# Shaping a nanobody against ribosomal protein uL18

The nanobody covers a patch of large ribosomal subunit protein uL18 where strands bearing aromatic and aliphatic side chains meet a loop and a lysine-bearing helix.

Target sequence: MNTKRVLRTKRKLRIRAKISGTGERPRLSVYRSNNAIEVQAIDDTKQVTVAFAHVFTKNTAGARQAGADVAKKLIELGITRVIFDRGGYRYHGVIKALADAAREGGLKF

Starting nanobody: QVQLQESGGGLVQPGSSLRLSCAASGFTFDEYYEAWVRQAPGKGPEWVSSIYVPYGHIWYATSVKGRFSISRDNPSKTLYLQMNSLRPEDSAVYYCARFELRPGHPAKVYRGQGTQVTVSS

Predicted structure:
């Protein structure tokens, strides 16, 4: 295996990790399951979830609740800036409702 | 597997206090959230309070803040909810829940069978 290719791969991974959360600006990552919506505020540098919301419904009202809950938790920790990671989800419906509620709760992204 | 068992519910009058307990058994991770969630008949589940175990950060729903107090005994891994100034609208089945965190992956969720709290005059 060529050393230049290993270094190029590491550099590409570092560049592609521009969506990377810190303790001061965590990454909001959204997950949907059959009966729940979950959002994690992740510090990728320490691999911890600094704030978390899990709502046991999956409709848009549940998404708004999850967004509001995670925002409340982050604001109480003194964190207002986040990176919103929509991942593989399209930005409408549930994901948009969650993001809108998070912004209304005081988060900036 | 983690198993959770709630206790301490009952029938009380408005203004009373109750203390709920949640005993955990089985394998546990070092990083998780524990929460109390309640569900009244015909309503969806409602988050009440959470504690983040590694650092002990605590959050309350607005409807219970100032009246309820979440705590944890770390050696016994028992979660508590002290409920003061109970109101009829606090009547529900109360569940403890544990969310084992895996950043970048959905949390592994455990929830007990619940304990009934009824506040009635």
């Amino acid at each position: 295996m060529n050393t230049k290719r290993v270094l190029r791969t590491k550099r590409k991974l570092r560049i592609r990790a521009k969506i990377s959360g810190t303790g001061e600006r965590p990454r909001l990552s959204v997950y949907r399951s059959n009966n729940a919506i979950e959002v994690q505020a992740i510090d990728d540098t320490k691999q911890v979830t600094v704030a978390f919301a899990h709502v046991f419904t999956k409709n848009t009202a549940g998404a708004r609740q999850a967004g509001a809950d995670v925002a409340k938790k982050l604001i109480e920790l003194g964190i207002t800036r986040v990176i919103f990671d929509r991942g593989g989800y399209r930005y409408h419906g549930v994901i948009k409702a969650l993001a809108d509620a998070a912004r209304e709760g005081g988060l900036k992204f | 597997q983690v198993q959770l068992q709630e206790s301490g519910g009952g029938l009380v009058q408005p203004g009373s206090s109750l203390r709920l307990s949640c005993a955990a058994s089985g394998f546990t991770f070092d990083e998780y959230y524990e929460a109390w969630v309640r569900q009244a008949p015909g309503k969806g589940p409602e988050w009440v309070s959470s504690i983040y175990v590694p650092y002990g950060h605590i959050w309350y729903a607005t409807s219970v803040k100032g009246r309820f107090s979440i705590s944890r005994d770390n050696p016994s891994k028992t979660l508590y909810l002290q409920m003061n100034s109970l109101r009829p609208e606090d009547s529900a089945v109360y569940y403890c829940a544990r969310f084992e965190l895996r950043p970048g992956h959905p949390a592994k969720v455990y929830r007990g069978q619940g304990t009934q709290v009824t506040v009635s005059s």

Every verdict on binding comes from a prediction about the interface, and the structures too are computed rather than measured. Numbering is sequential along each chain, not an antibody scheme, and residues are the nanobody's unless marked as the target's.

Initially, CDR3 lies across the target's strands, framework residues meet target Phe56, and CDR2 reaches the helix. Each mutant is built from and compared with the reference, the best design so far.

## 1. Position 31

What does glutamine in place of Glu31 do? Predicted binding is about the same, so the reference stays. This CDR1 glutamate only grazes target Val48 and Thr49, and glutamine grazes just the valine. Tyr33 and Tyr52 gain strand contacts, to no evident benefit.

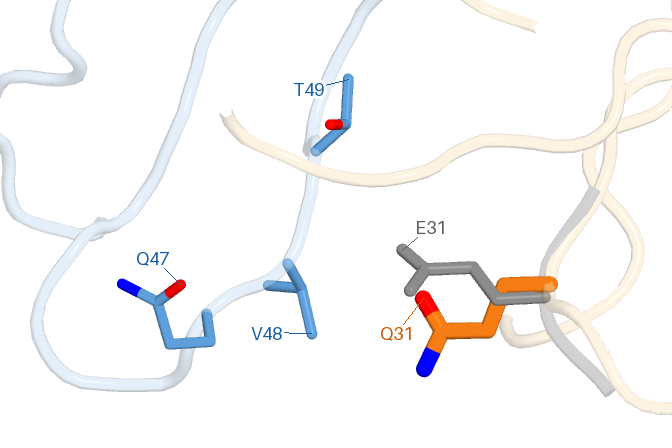
Glutamine in place of Glu31 near target Gln47, Val48 and Thr49, with the old side chain gray, the new orange and target residues blue. These views use one predicted model apiece and draw its polar contacts as dashes; the description keeps to bonds found in a majority of the models.

## 2. Position 59

How does aspartate in place of Trp59 fare? The calculation disfavors it. The CDR2 tryptophan lies against target Lys73, Glu76 and Leu77 and hydrogen-bonds to that lysine's backbone. Aspartate scarcely reaches the lysine, suggesting that a complementary charge cannot replace a broad ring on this helix.

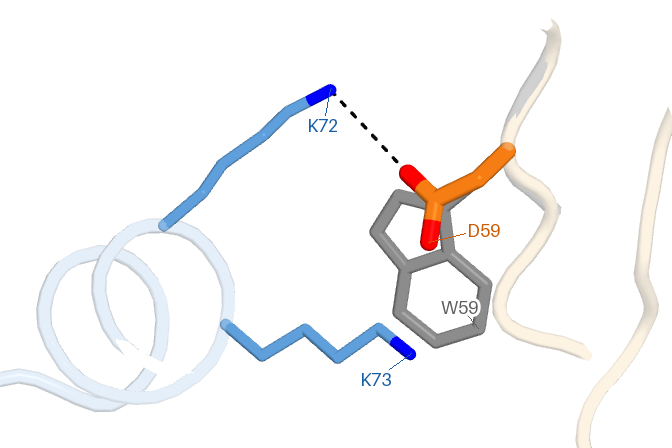
Aspartate in place of Trp59 by target Lys72 and Lys73, with the old binder laid onto the new pose.

## 3. Position 57

Does valine in place of His57 matter? Expected affinity hardly moves, and histidine stays. Either side chain merely brushes target Leu77, so this CDR2 position seems peripheral.

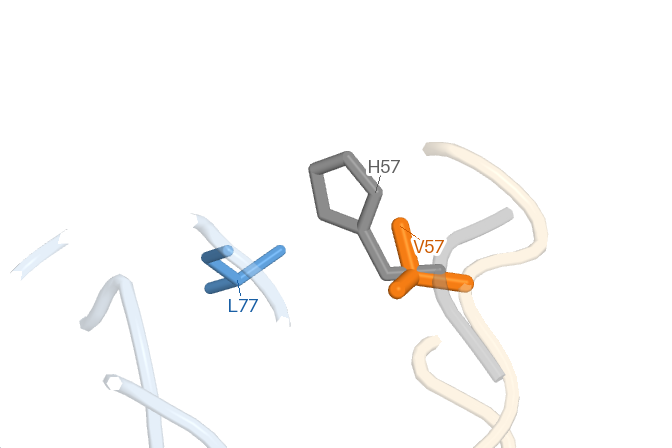
Valine in place of His57 beside target Leu77.

## 4. Positions 59 and 99

What about tyrosine in place of Trp59 with aspartate in place of Phe99? This is a far poorer predicted binder. In the reference, Trp59 covers the helix while Phe99 in CDR3 meets target Phe52, His54 and Phe56. The mutant cannot be placed reliably, so its contacts are unknown, though a charge among those rings is plausibly costly.

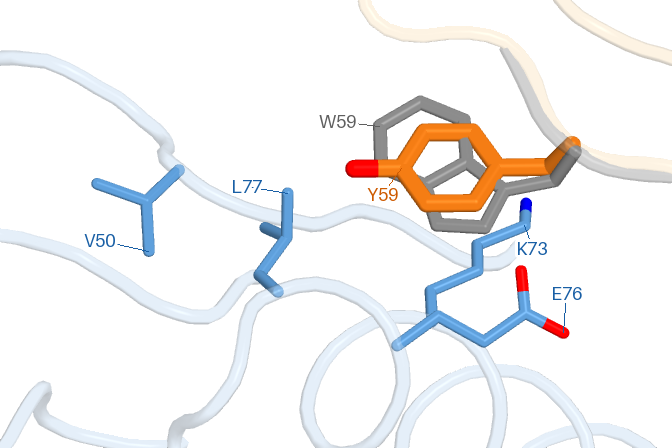
Tyrosine in place of Trp59 near target Lys73, Glu76 and Leu77, with the mutant laid onto the reference's pose.

## 5. Position 99

What follows from tyrosine in place of Phe99? It is favored by the calculation and enters the reference. Tyrosine keeps the ring contacts with target Phe52, His54 and Phe56 while adding a hydroxyl. Elsewhere, Ser50 gains a hydrogen bond to target Lys73, which may contribute.

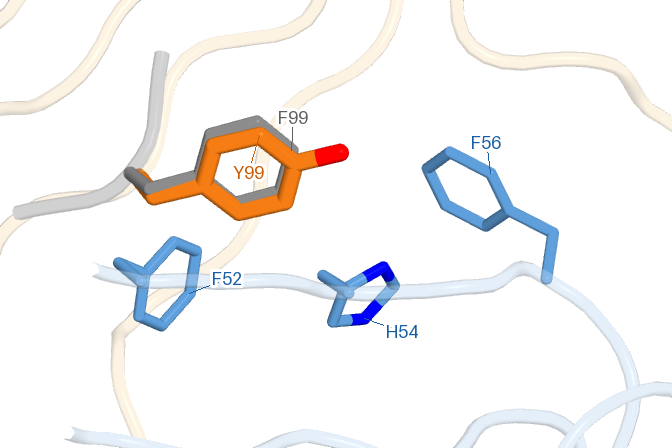
Tyrosine in place of Phe99 among target Phe52, His54 and Phe56.

## 6. Positions 59 and 97

How do tyrosine in place of Trp59 and phenylalanine in place of Ala97 perform? Together they are expected to reduce affinity. Position 97 touches target Phe56 either way, but Tyr59 retains only target Lys73, without the backbone bond. Trp47 and Ser50 also lose the helix, so the damage probably lies there.

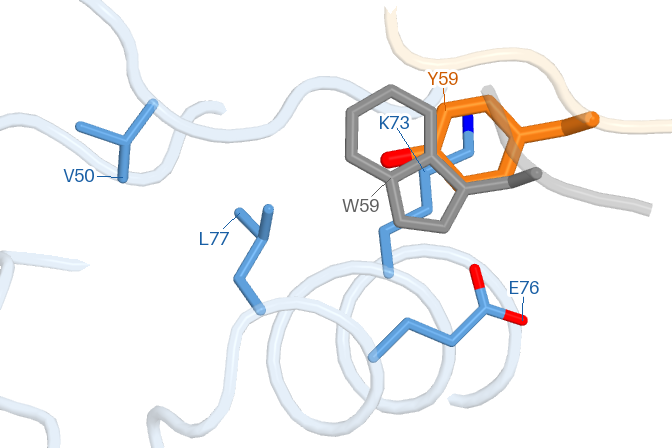
Tyrosine in place of Trp59 with target Val50, Lys73, Glu76 and Leu77.

## 7. Position 50

What happens with glutamate in place of Ser50? The calculation strongly disfavors it. The CDR2 serine's hydrogen bond to target Lys73 becomes a salt bridge, so the contacts do not explain the drop. Perhaps the larger, charged group is hard to accommodate here.

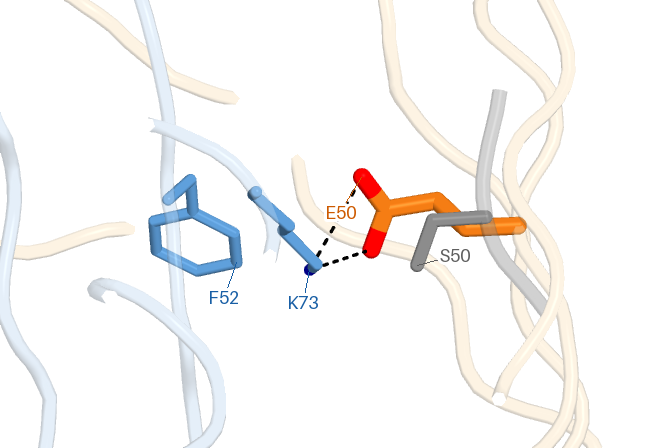
Glutamate in place of Ser50 near target Phe52 and Lys73.

## 8. Positions 59 and 99

And glutamine in place of Trp59 with tryptophan in place of Tyr99? Predicted affinity falls sharply. Trp99 meets the same three target rings, but Gln59 keeps only target Lys73 and lacks the backbone bond. Trp47, Ser50 and Ala97 lose contacts too. Reduced helix coverage is a likely cause, although neither mutation is isolated.

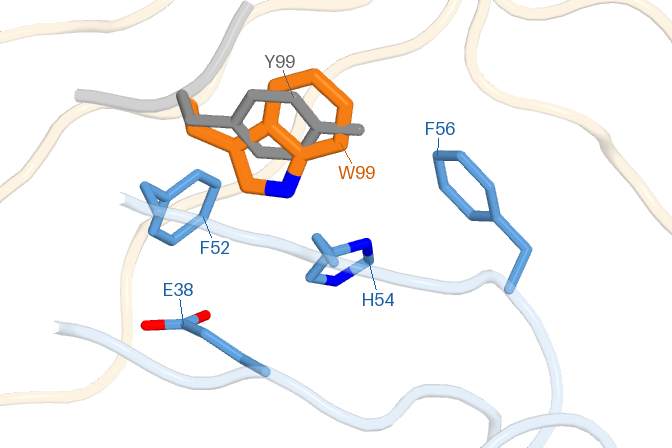
Tryptophan in place of Tyr99 among target Glu38, Phe52, His54 and Phe56.

## 9. Position 55

Does phenylalanine in place of Tyr55 change anything? The calculation is essentially indifferent, and the reference stands. Neither ring makes a lasting target contact, so the hydroxyl appears dispensable.

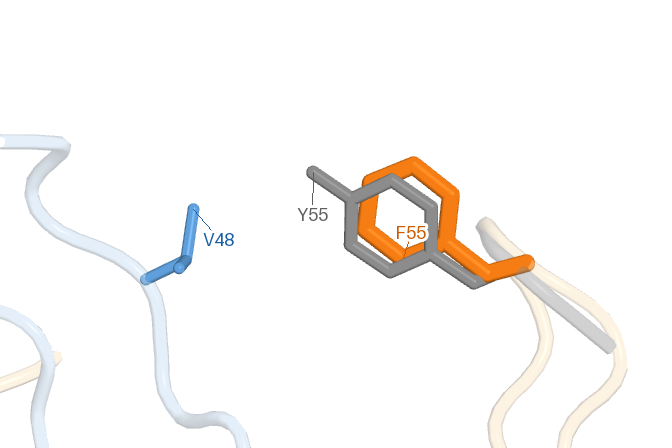
Phenylalanine in place of Tyr55, shown with target Val48.

## 10. Position 106

How does asparagine in place of Pro106 turn out? It makes a poorer predicted binder. Both residues rest against target Tyr31, but Gly104 loses its backbone hydrogen bond to target Gln40, while Tyr33 gains one to target Thr49. Proline's rigidity may hold CDR3 in shape.

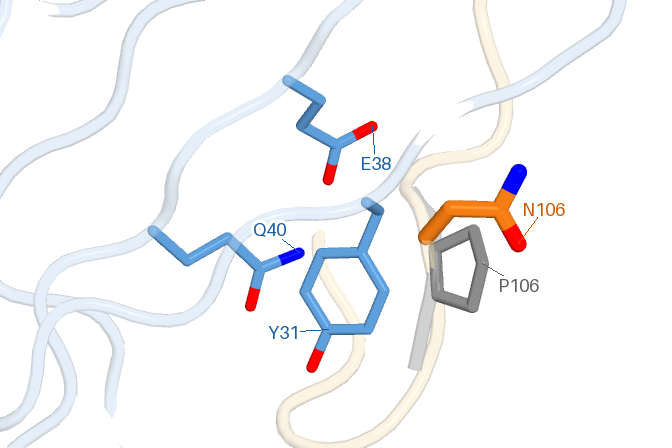
Asparagine in place of Pro106 near target Tyr31, Glu38 and Gln40.

## 11. Positions 31 and 59

What comes of methionine in place of Glu31 and glutamate in place of Trp59? The pair is disfavored by the calculation. Met31 settles against target Val48, and Glu59 forms a salt bridge with target Lys73. However, tryptophan's wider coverage disappears along with the helix contacts of Trp47 and Ser50, apparently outweighing those gains.

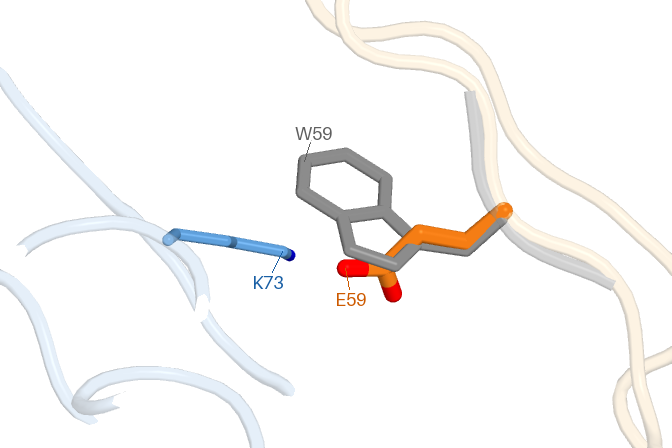
Glutamate in place of Trp59 by target Lys73, with the old binder laid onto the new pose.

## 12. Positions 59 and 105

What of leucine in place of Trp59 with tyrosine in place of His105? They are expected to reduce affinity greatly. Leucine touches target Lys73 and Leu77, but its side chain cannot hydrogen-bond. In CDR3, the backbone bonds from position 105 to target Tyr31 and Gln40 give way to glancing contact. Either loss could matter.

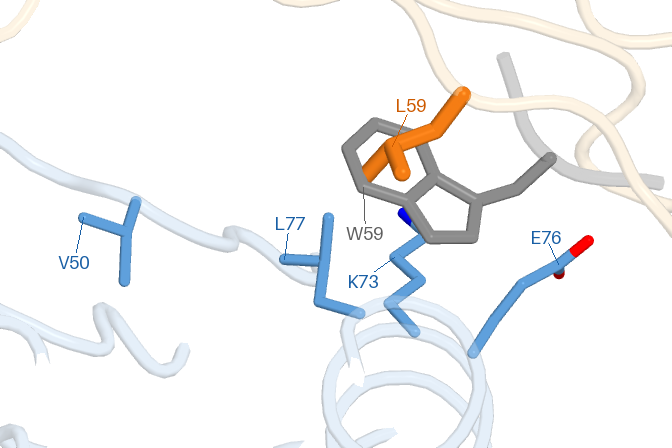
Leucine in place of Trp59 with target Val50, Lys73, Glu76 and Leu77.

## 13. Position 106

How does isoleucine in place of Pro106 compare? The calculation disfavors it. Isoleucine extends beyond target Tyr31 to target Ser33, Glu38 and His54, yet Ala97 and Pro103 each lose a contact. As with asparagine, Gly104 loses its bond to target Gln40, again suggesting that proline organizes the loop.

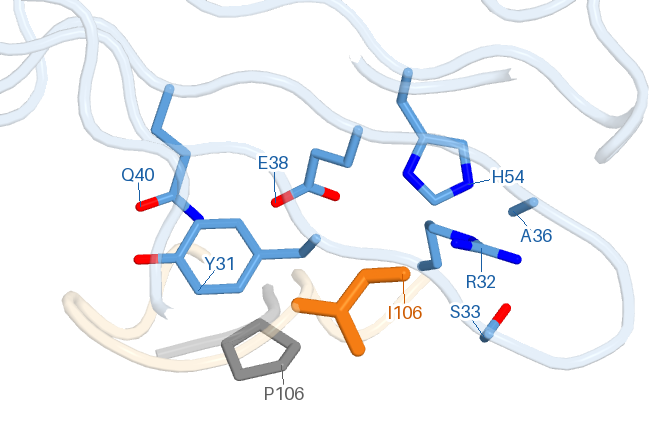
Isoleucine in place of Pro106 near target Tyr31, Ser33, Glu38, Gln40 and His54.

## 14. Positions 52 and 55

What do leucine in place of Tyr52 and phenylalanine in place of Tyr55 do? They give a better predicted binder, which becomes the reference. Tyr52's hydrogen bond to the backbone of target Thr49 yields to light contact with target Thr49 and Val50, while Phe55 has no steady partner. Pro103 gains target Ile42, and Ser50 loses its bond. These contacts hardly explain the gain, but Phe55 alone is neutral, pointing to leucine or the combination.

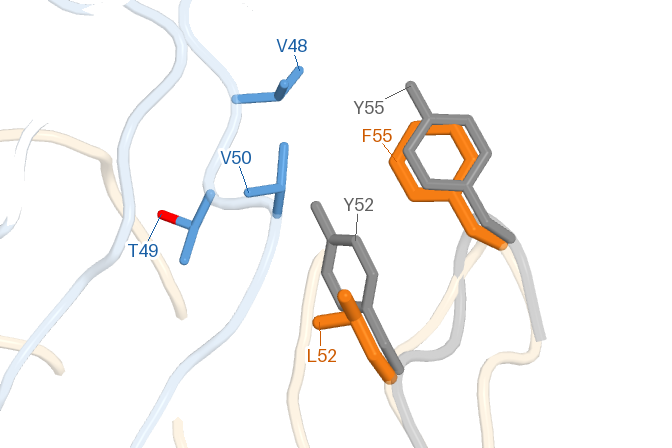
Leucine in place of Tyr52 and phenylalanine in place of Tyr55 by target Val48, Thr49 and Val50.

## 15. Position 33

What about phenylalanine in place of Tyr33? It is expected to reduce affinity. In the reference, this CDR1 tyrosine hydrogen-bonds to target Lys73 and the backbone of target Phe52. Phenylalanine lies against target Ala51 and Phe52 but makes neither bond, implying that a polar group is useful here.

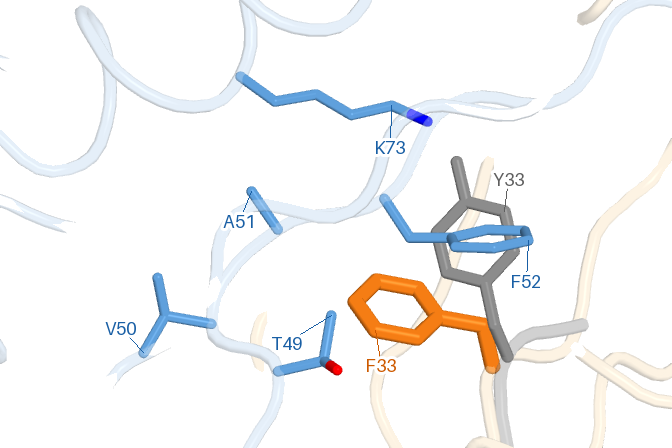
Phenylalanine in place of Tyr33 near target Ala51, Phe52 and Lys73.

## 16. Position 103

How does valine in place of Pro103 fare? Predicted binding stays level, and proline is retained. Both contact target Ile42, Gln47 and Val48, so a compact nonpolar residue seems sufficient. Gly104 loses its bond to target Gln40 here too, so that loss alone probably cannot explain the results at 106.

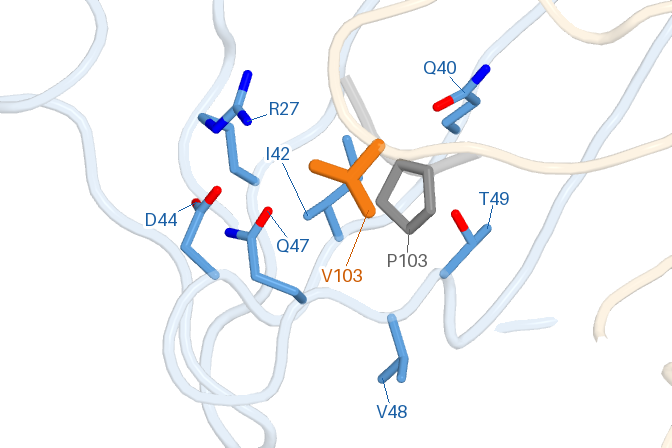
Valine in place of Pro103 beside target Ile42, Gln47 and Val48.

## 17. Position 33

What happens with glutamate in place of Tyr33? It is expected to enhance affinity greatly and is carried into the reference. Glutamate gives up the backbone bond but still lies against target Phe52, and it forms a salt bridge with target Lys73. Ser50 regains its bond to that lysine. Together with the phenylalanine result, this suggests that engaging the lysine matters more than having a ring.

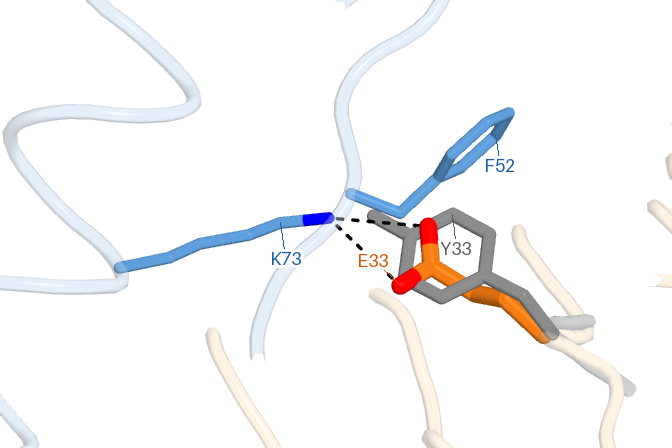
Glutamate in place of Tyr33 with target Phe52 and Lys73.

## 18. Positions 52 and 99

What follows from tyrosine in place of Leu52 and phenylalanine in place of Tyr99? This double reversion is disfavored by the calculation. Position 52 trades contact with target Val50 for a bond to the backbone of target Thr49. Phe99 keeps its three ring partners but lacks the hydrogen bond Tyr99 now makes to target His54. Either change may be responsible.

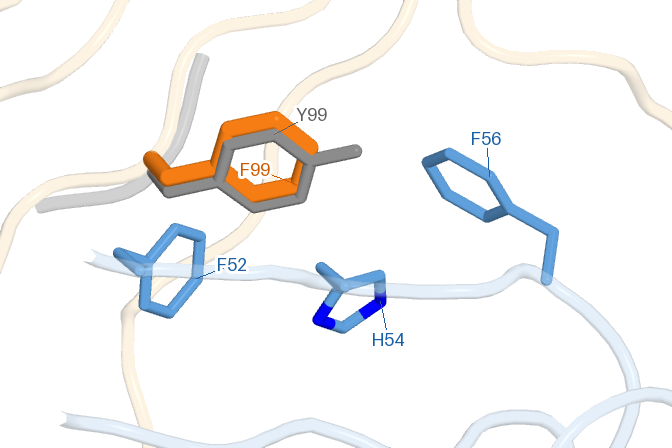
Phenylalanine in place of Tyr99 among target Phe52, His54 and Phe56.

## 19. Positions 55 and 99

How do glutamine in place of Phe55 and lysine in place of Tyr99 perform? The mutant is a much poorer predicted binder. Phe55 by now rests on target Val48, whereas glutamine bonds to the backbone of target Thr49. Lys99 keeps only target Phe52, and Val37 loses target Phe56. Uncovering the aromatic patch is a plausible cause, though the mutations are not separated.

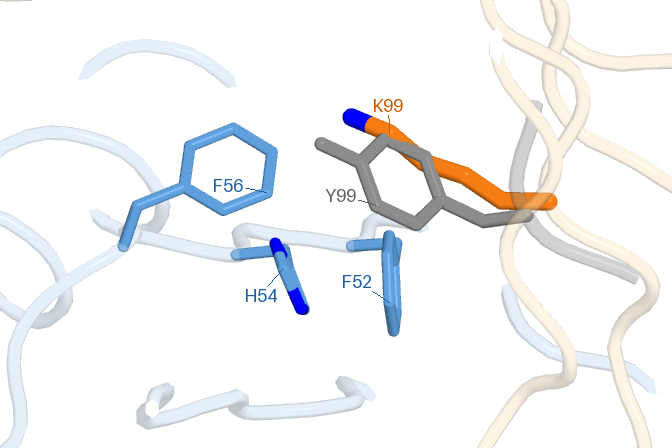
Lysine in place of Tyr99 near target Phe52, His54 and Phe56.

## What this target wants

The best design is mutant 17, a far better predicted binder than the start, with a confidently modelled interface. It carries the new residues Glu33, Leu52, Phe55 and Tyr99.

Its sequence: QVQLQESGGGLVQPGSSLRLSCAASGFTFDEYEEAWVRQAPGKGPEWVSSILVPFGHIWYATSVKGRFSISRDNPSKTLYLQMNSLRPEDSAVYYCARYELRPGHPAKVYRGQGTQVTVSS

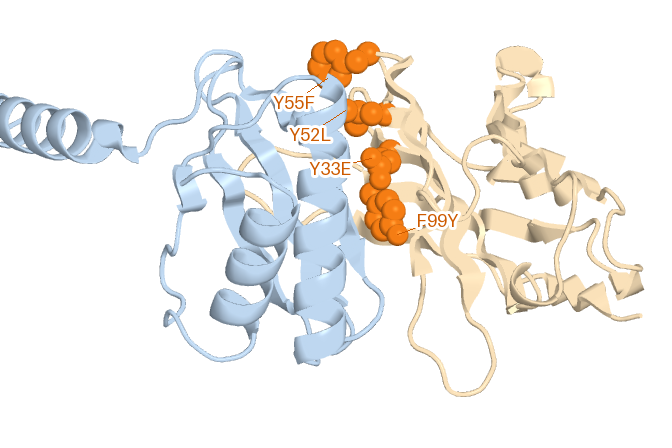
The whole final complex, with the target pale blue, the binder pale orange and side chains that differ from the start as orange spheres.

On the helix, the predictions favor surrounding target Lys73 with glutamate at 33, a small serine at 50 and a broad tryptophan at 59, supported by Trp47. Against target Phe52, His54 and Phe56 they favor an aromatic residue at 99, with tyrosine the best tried. Along the strands they favor nonpolar Leu52 paired with Phe55, and a CDR3 that keeps Pro106 and probably the backbone bonds of His105. Positions 31, 57 and 103 tolerate the single mutations tried.

The predictions argue against glutamate at 50, phenylalanine at 33 and replacing Pro106. Every mutant lacking Trp59 or carrying a charge at 99 is also disfavored, though most include a second mutation. A salt bridge to target Lys73 is not enough in itself: it forms from positions 33, 50 and 59, but is favored only from 33, where the neighboring helix contacts survive.